# Side-chain substitutions in a minibinder against an ABC transporter substrate-binding protein

The target is an ABC transporter substrate-binding protein from Rhodobacterales. The site combines helical surfaces, hydrophobic strand residues, and loops that expose backbone groups and acidic side chains.

Target sequence: MTVSITRRALLGHGAALALVIGAAPRAMAQDLATSRALVDRLVAEVNAVIASGAAENAMIGQFAQIFQAYADAPTIARYSLGADARAATPDQLARYTQAFSNYVARKYGSRFREFIGGDIVVEDARAVPNGVEVQTTAVFVNEAPFRVDFWVSTATGSPKFFNIIIEGVNMLLSERTEVQAMLDQRGGDLERLIADLSRM

Starting minibinder, 85 residues: MEVSREELVKLFNKLIELMGGNTIWKYLLEQLVVQLLYAKDKEEAEEVIREFREYKKRFGKKSKNEEFIKLFEKFLEIAEELIKE

Structure prediction before any mutation:
Amino acid sequence: MTVSITRRALLGHGAALALVIGAAPRAMAQDLATSRALVDRLVAEVNAVIASGAAENAMIGQFAQIFQAYADAPTIARYSLGADARAATPDQLARYTQAFSNYVARKYGSRFREFIGGDIVVEDARAVPNGVEVQTTAVFVNEAPFRVDFWVSTATGSPKFFNIIIEGVNMLLSERTEVQAMLDQRGGDLERLIADLSRM
Amino acid sequence: MEVSREELVKLFNKLIELMGGNTIWKYLLEQLVVQLLYAKDKEEAEEVIREFREYKKRFGKKSKNEEFIKLFEKFLEIAEELIKE
Repeated sequence: MTVSITRRALLGHGAALALVIGAAPRAMAQDLATSRALVDRLVAEVNAVIASGAAENAMIGQFAQIFQAYADAPTIARYSLGADARAATPDQLARYTQAFSNYVARKYGSRFREFIGGDIVVEDARAVPNGVEVQTTAVFVNEAPFRVDFWVSTATGSPKFFNIIIEGVNMLLSERTEVQAMLDQRGGDLERLIADLSRM
Repeated sequence: MEVSREELVKLFNKLIELMGGNTIWKYLLEQLVVQLLYAKDKEEAEEVIREFREYKKRFGKKSKNEEFIKLFEKFLEIAEELIKE
């Protein structure tokens, strides 16, 4: 014992330590389960939109709403602006976030047929420094199976994904690269970028 | 020199032709090429090259296309020479 500790104190510390150890695995399991549940719901909603038979424009709008519901869209959008985000006003960032979210929905929604008839299987979820990585495998017709890893965080007060890694390719870095090219083509004019993204 | 960039584009197009229907894998390769061309410095470019090598391993395992692997190696050699400049 730290030799001054009474037998009663040692038992109290031992009980408290056992309680802490027993609670940590349950909290971790709940975080993993919550993050898996987010990804399961996300996939289900995407599949429902694809299966609905809605007109393409309506479907794209539904994908934009799904992105805003399941993604940390403000963080993702700000990341895509890189260093230029620091010069933007809060109003510019809010308008850009909406334009970017709609653009992403149109860009990927135009390929919605690539997901029809496929299956996404949640393989595992594990803690990572910035949240939970939910690991999935996508299997589609005429496509070699591929991994899709969602990085999920509760930093906003509820679980939302803030990154997607497809077979090791960082999709948010890819989006930032494309946005930076578009901004450069517009002489760094964020207002032009916002307007043009809204029409793409 | 523009010749090296031209050769990369030619090799990229040939790689895409060899991949068949694999639309998502093709899109991923396109994203890596864009990331390489817009890398801000040599360190970022080298990181993208490492991602290309992992991509080759993962897709090469699934495709088992010997011509694809050979052409991809040539693509990487030219890309590595470009980032030294």

In the starting design, binder residues Asn22 to Trp25, at the entrance to helix 2, meet the target loop running from Asn142 to Pro145. The rest of that helix crosses target Ile166 and Val169, then follows the target helix bearing Leu173 to Ala181. From binder helix 3, Arg58 reaches target Glu167 and Lys62 reaches target Ala144 and Pro145.

All structures and binding outcomes here are computational estimates, and none has been measured. Each mutant is made from the best design so far and compared with it.

## Y55F

Y55F is predicted to strengthen binding. The substitution removes a hydroxyl from an aromatic ring in binder helix 3. Neither tyrosine nor phenylalanine makes a lasting contact with the target here, so the contacts do not explain the gain. An effect on the binder's own packing is possible. Y55F is carried forward.

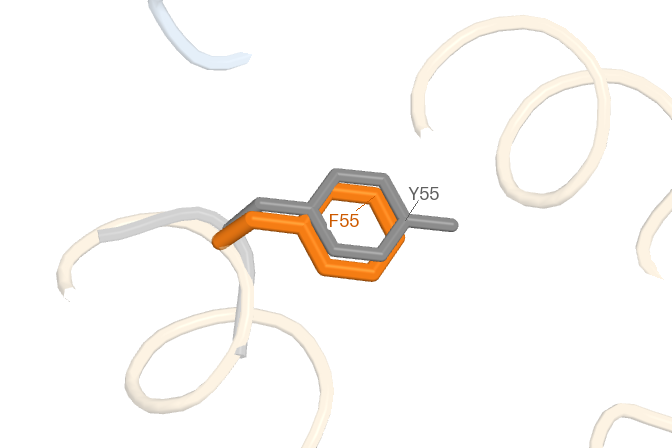
Y55F, with the old side chain in gray and the new one in orange; target residues, blue in close-ups, are too distant to appear here. Dashes in these pictures mark polar contacts in a single prediction; only those that persist from model to model count as bonds in the text.

## N22H and Q31N

With N22H and Q31N together, the modelled interaction gets much weaker. Binder Asn22, in the loop before helix 2, rests against target Glu143 and hydrogen-bonds to the backbone of target Asn142 and Ala144. Histidine only grazes Glu143, and nearby binder Trp25 loses its hydrogen bonds to the same loop.

In helix 2, the shorter Asn31 keeps contact with target Ser174 and hydrogen-bonds to it. Position 22 therefore looks the likelier cause, although the pair cannot be separated. Neither substitution is kept.

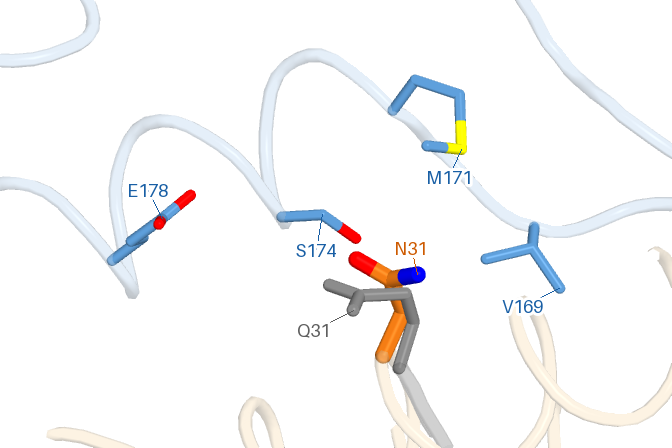
Q31N beside target Val169, Met171, Ser174 and Glu178.

## L32F

L32F is predicted to weaken binding. Leu32, in binder helix 2, lies against target Val169, and phenylalanine extends that contact to Gly168. Binder Gln35 gains a hydrogen bond to the backbone of target Asn170, but binder Asn22 loses its bond to target Asn142 and binder Tyr38 leaves target Ala181. Losses at both ends of the helix suggest that the larger ring shifts how it sits. Leu32 stays.

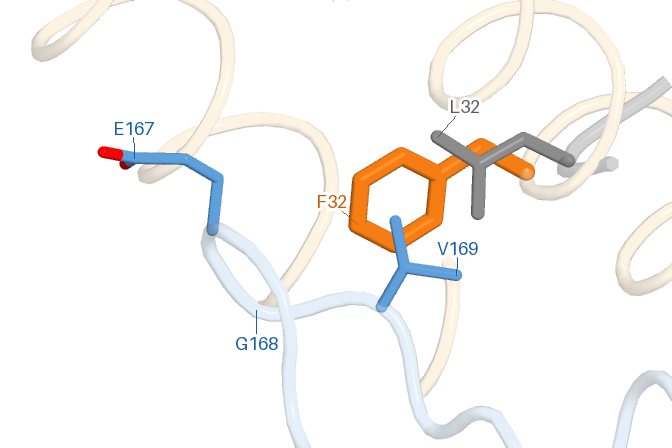
L32F with target Glu167, Gly168 and Val169.

## Q35M

The modelled interaction gets stronger with Q35M. Gln35, in binder helix 2, touches target Leu173 and hydrogen-bonds to target Ser174. Methionine gives up the hydrogen bond and fits against both residues. A flexible, nonpolar side chain probably suits the surface around Leu173 better than an amide, which is costly to strip of water. Q35M joins Y55F in the best design so far.

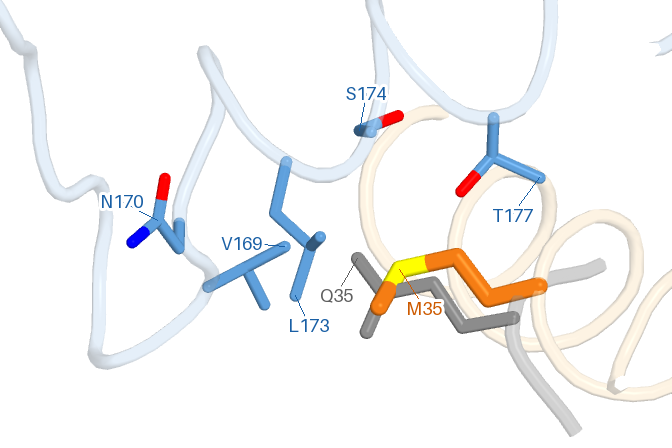
Q35M near target Val169, Leu173, Ser174 and Thr177.

## N22L

N22L is predicted to weaken binding sharply. Leucine is about the size of asparagine, but its side chain cannot form hydrogen bonds. The bond to target Ala144 disappears, as does the backbone bond to target Asn142, leaving a glancing contact with Glu143. Binder Ile24 also loses target Phe115, and binder Trp25 loses Glu143.

A new salt bridge between binder Lys62 and target Glu167 does not compensate. Asn22 appears to position its neighbours as well as make its own contacts, and it is retained.

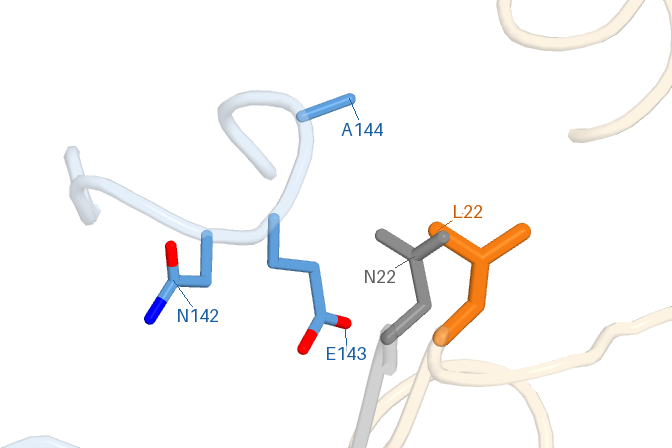
N22L facing target Asn142, Glu143 and Ala144.

## W25S

W25S makes the modelled interaction far weaker. Near the start of binder helix 2, Trp25 spreads across target Glu143, Ala144, Phe146 and Glu167 and hydrogen-bonds to the Ala144 backbone. Serine holds only Glu143, through hydrogen bonds, and binder Asn22 loses its bond to target Asn142.

Contacts appear elsewhere, including a salt bridge from binder Glu44 to target Arg176, but they apparently cannot replace the broad indole ring. Trp25 stays.

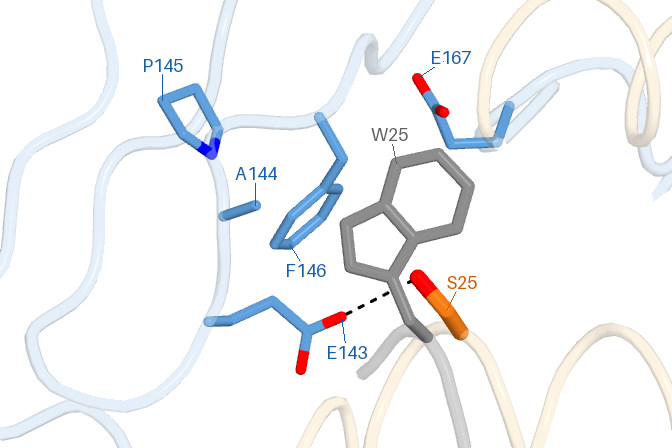
W25S among target Glu143, Ala144, Pro145, Phe146 and Glu167.

## R58Q

Predicted binding is much weaker with R58Q. Arg58, in binder helix 3, lies along target Glu167 and forms a salt bridge with it. The shorter, neutral glutamine hardly reaches that residue. Loss of the charge pair is the likely explanation, though reach changes too. The substitution is dropped.

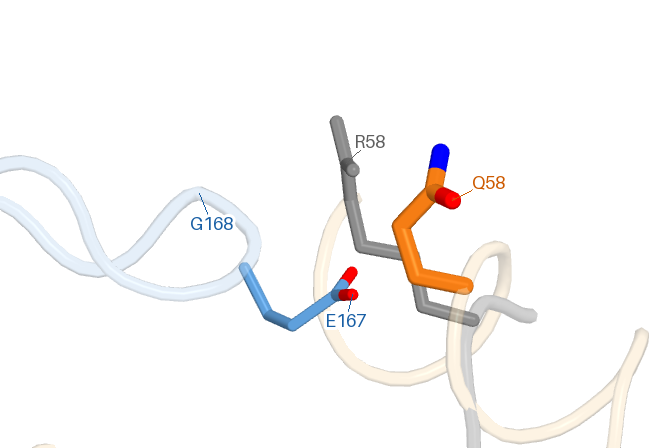
R58Q next to target Glu167 and Gly168.

## I24F

I24F is predicted to weaken binding greatly. Ile24, early in binder helix 2, nestles among target Phe115, Glu143 and Phe146. Phenylalanine keeps both aromatic neighbours and the backbone hydrogen bond to Glu143, losing only the packing against that glutamate. This small change does not readily explain so large an effect, but a rigid, bulky ring may fit the space poorly. I24F is not kept.

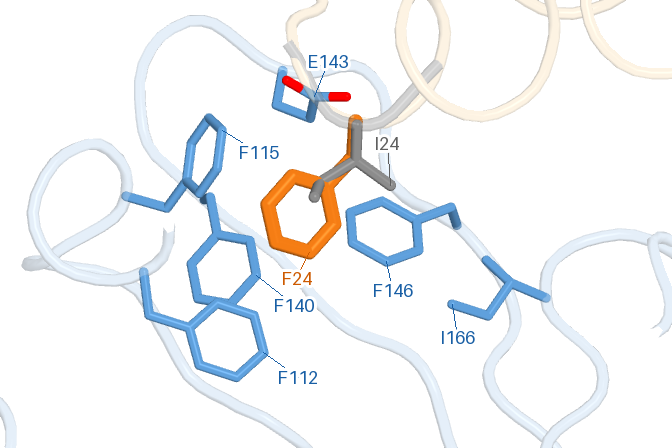
I24F with target Phe112, Phe115, Phe140, Glu143, Phe146 and Ile166.

## N22L and V34F

Combining N22L with V34F leaves the modelled interaction much weaker. Leu22 again lacks the hydrogen bonds to the target loop, and binder Trp25 loses its own bonds there. Farther along helix 2, Val34 only brushes target Thr177 and Glu178, whereas Phe34 sits firmly against them.

N22L alone already causes a large predicted loss, so this mutant says little about the value of V34F. The pair is discarded.

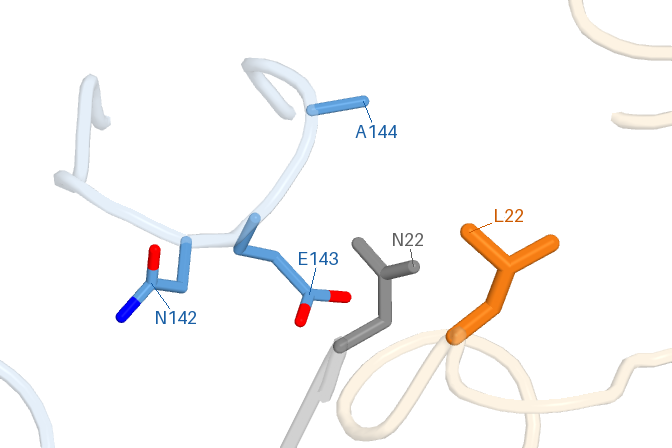
The N22L substitution with target Asn142, Glu143 and Ala144.

## T23S and W25S

Together, T23S and W25S are predicted to weaken binding severely. At the start of binder helix 2, Thr23 hydrogen-bonds through its backbone to target Glu143, while Ser23 bonds to target Glu114 instead. Ser25 keeps none of tryptophan's contacts, and binder Asn22 and Ile24 lose their hydrogen bonds to the target loop.

The whole segment seems to loosen. Since W25S is damaging alone, the share due to T23S is unknown. Neither is carried forward.

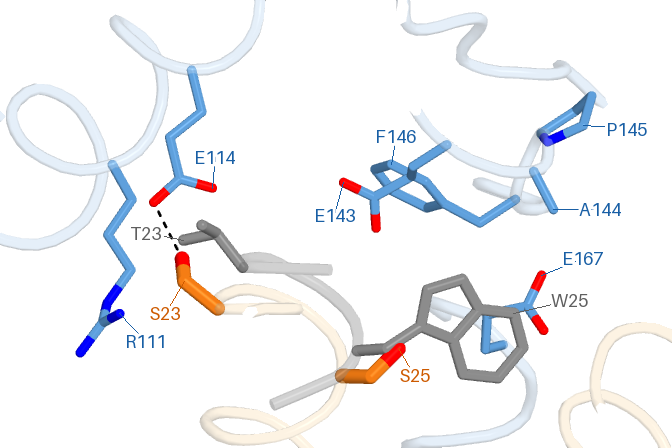
T23S and W25S, with target residues including Glu114, Glu143, Ala144, Phe146 and Glu167.

## R58K

R58K leaves predicted binding essentially unchanged. Like arginine, lysine lies against target Glu167 and forms the salt bridge, and it also hydrogen-bonds to that residue's backbone. Read alongside R58Q, this suggests that a long, positively charged side chain matters more than arginine's particular shape. With no clear gain, the best design so far keeps Arg58.

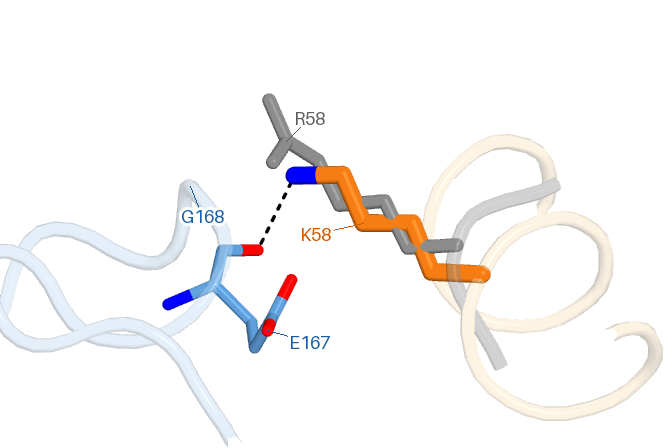
R58K beside target Glu167 and Gly168.

## I24M and V34F

With I24M and V34F, the modelled interaction gets stronger. Met24 preserves the contacts with target Phe115 and Phe146 and the backbone hydrogen bond to Glu143, while trading packing against Glu143 for target Ile166. Its flexible chain may adapt to a space that phenylalanine fits poorly.

Phe34 replaces valine's marginal contact with a ring lying across target Thr177, Glu178 and Ala181. Elsewhere, binder Thr23 settles against target Glu114, and binder Tyr27 loses contact with target Lys107. Either substitution or both could account for the gain. Both are carried forward with Y55F and Q35M.

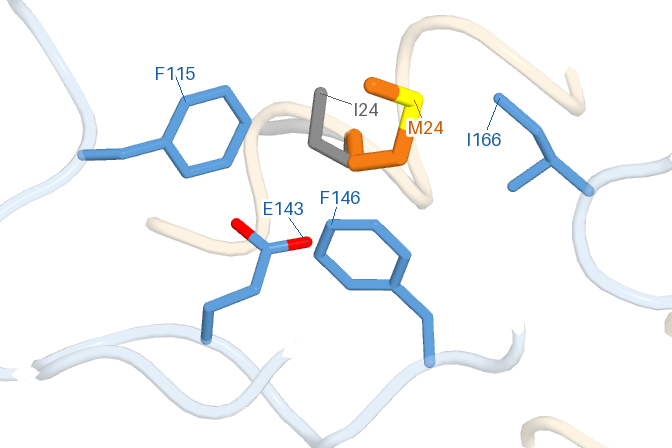
I24M among target Phe115, Glu143, Phe146 and Ile166.

## L28M and F59V

L28M paired with F59V is predicted to weaken binding greatly. Leu28, in binder helix 2, contacts target Ile166, Glu167 and Val169, and methionine exchanges Glu167 for target Met171. In helix 3, Phe59 skims target Ala144, while valine has no persistent partner.

Binder helix 3 gains contacts around target Glu167 to Asn170, but binder Asn22 loses target Asn142 and Glu143, and binder Thr23 loses its hydrogen bond to target Glu114. The binder may be shifting on the site, though neither substitution can be singled out. Both are dropped.

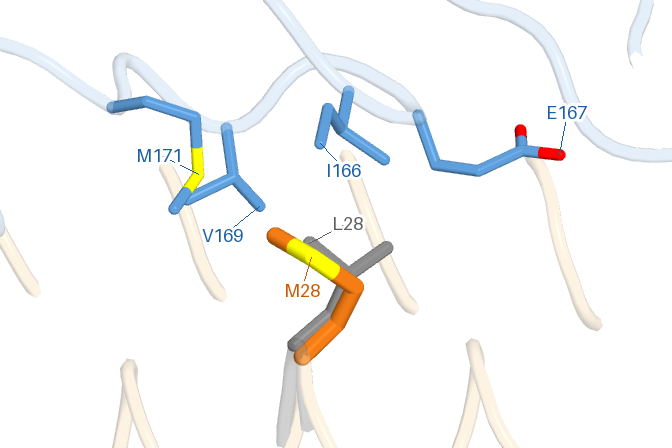
L28M with target Ile166, Glu167, Val169 and Met171.

## N22L with Met24 and Phe34 in place

In this background, N22L again makes the modelled interaction far weaker. Leucine makes only light contact with target Glu143 and Ala144, without asparagine's hydrogen bonds. Binder Trp25 loses its hold on Ala144, and binder Thr23 loses its bond to target Glu114. The added packing elsewhere does not appear to lessen the need for Asn22, which stays.

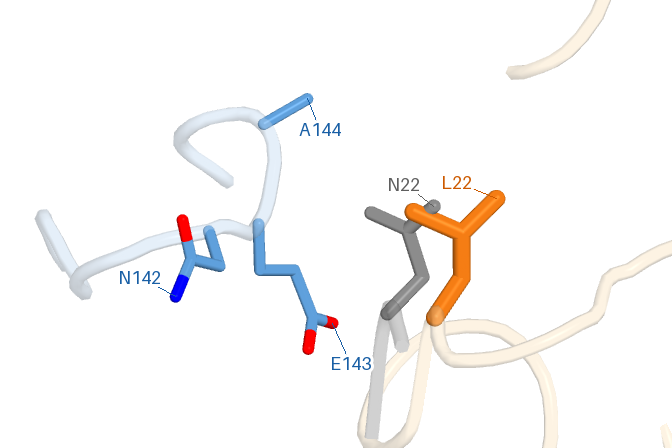
N22L alongside target Asn142, Glu143 and Ala144.

## E51Q

E51Q is predicted to weaken binding. Glu51, in binder helix 3, has only a faint contact with target Gly168, while the neutral glutamine hydrogen-bonds to the backbone of target Asn170. However, binder Asn22 and Arg58 lose their bonds to the backbone of target Asn142 and Glu167, respectively, and binder Tyr27 loses target Met171. The new bond may come at the cost of a better overall fit. Glu51 is retained.

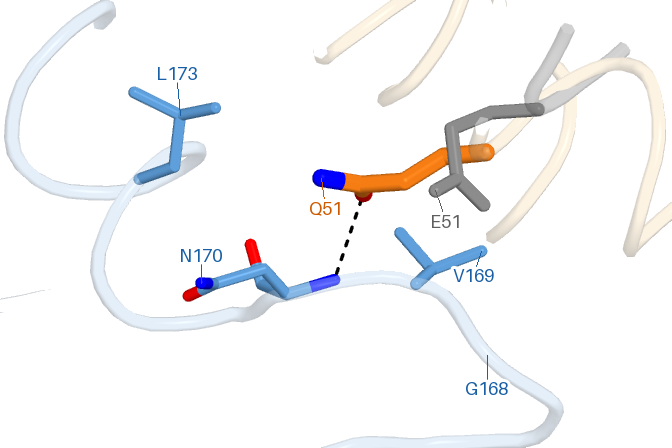
E51Q near target Gly168, Val169, Asn170 and Leu173.

## The design with I24M, V34F, Q35M and Y55F

The best design overall carries these four substitutions. It is predicted to bind much more strongly than the starting design, and its interface is modelled with confidence.

Final sequence: MEVSREELVKLFNKLIELMGGNTMWKYLLEQLVFMLLYAKDKEEAEEVIREFREFKKRFGKKSKNEEFIKLFEKFLEIAEELIKE

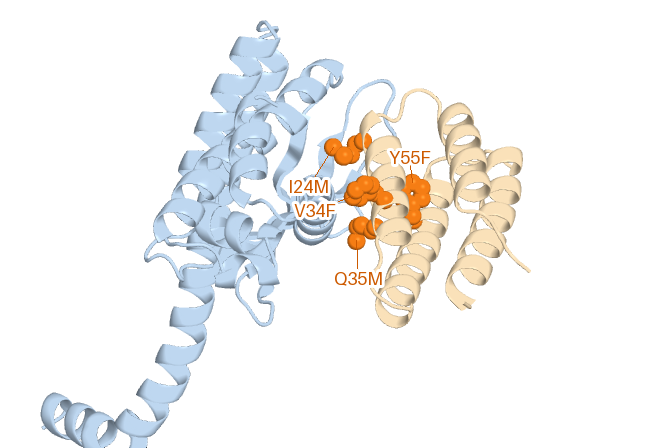
The final complex, with the target in pale blue, the binder in pale orange and the side chains that differ from the start as orange spheres.

## What this target wants from a binder

The predictions favor a binder anchored by hydrogen bonds to target Asn142 through Ala144, with asparagine at binder position 22 and the broad ring of tryptophan at 25. They also favor a long, positive side chain at binder position 58, either arginine or lysine, opposite target Glu167.

Along binder helix 2, the preference is for well-fitted nonpolar side chains: methionine at 35 against target Leu173, and the combination of methionine at 24 near target Phe115 and Phe146 with phenylalanine at 34 on the target helix. The favored design keeps leucines at 28 and 32 against target Val169 and has phenylalanine at 55, whose benefit the contacts leave unexplained.

The predictions argue against leucine at binder position 22, serine at 25, phenylalanine at 24 or 32, and glutamine at 51 or 58. In these models, a new contact elsewhere does not make up for loosening the hold on the target's Asn142 loop.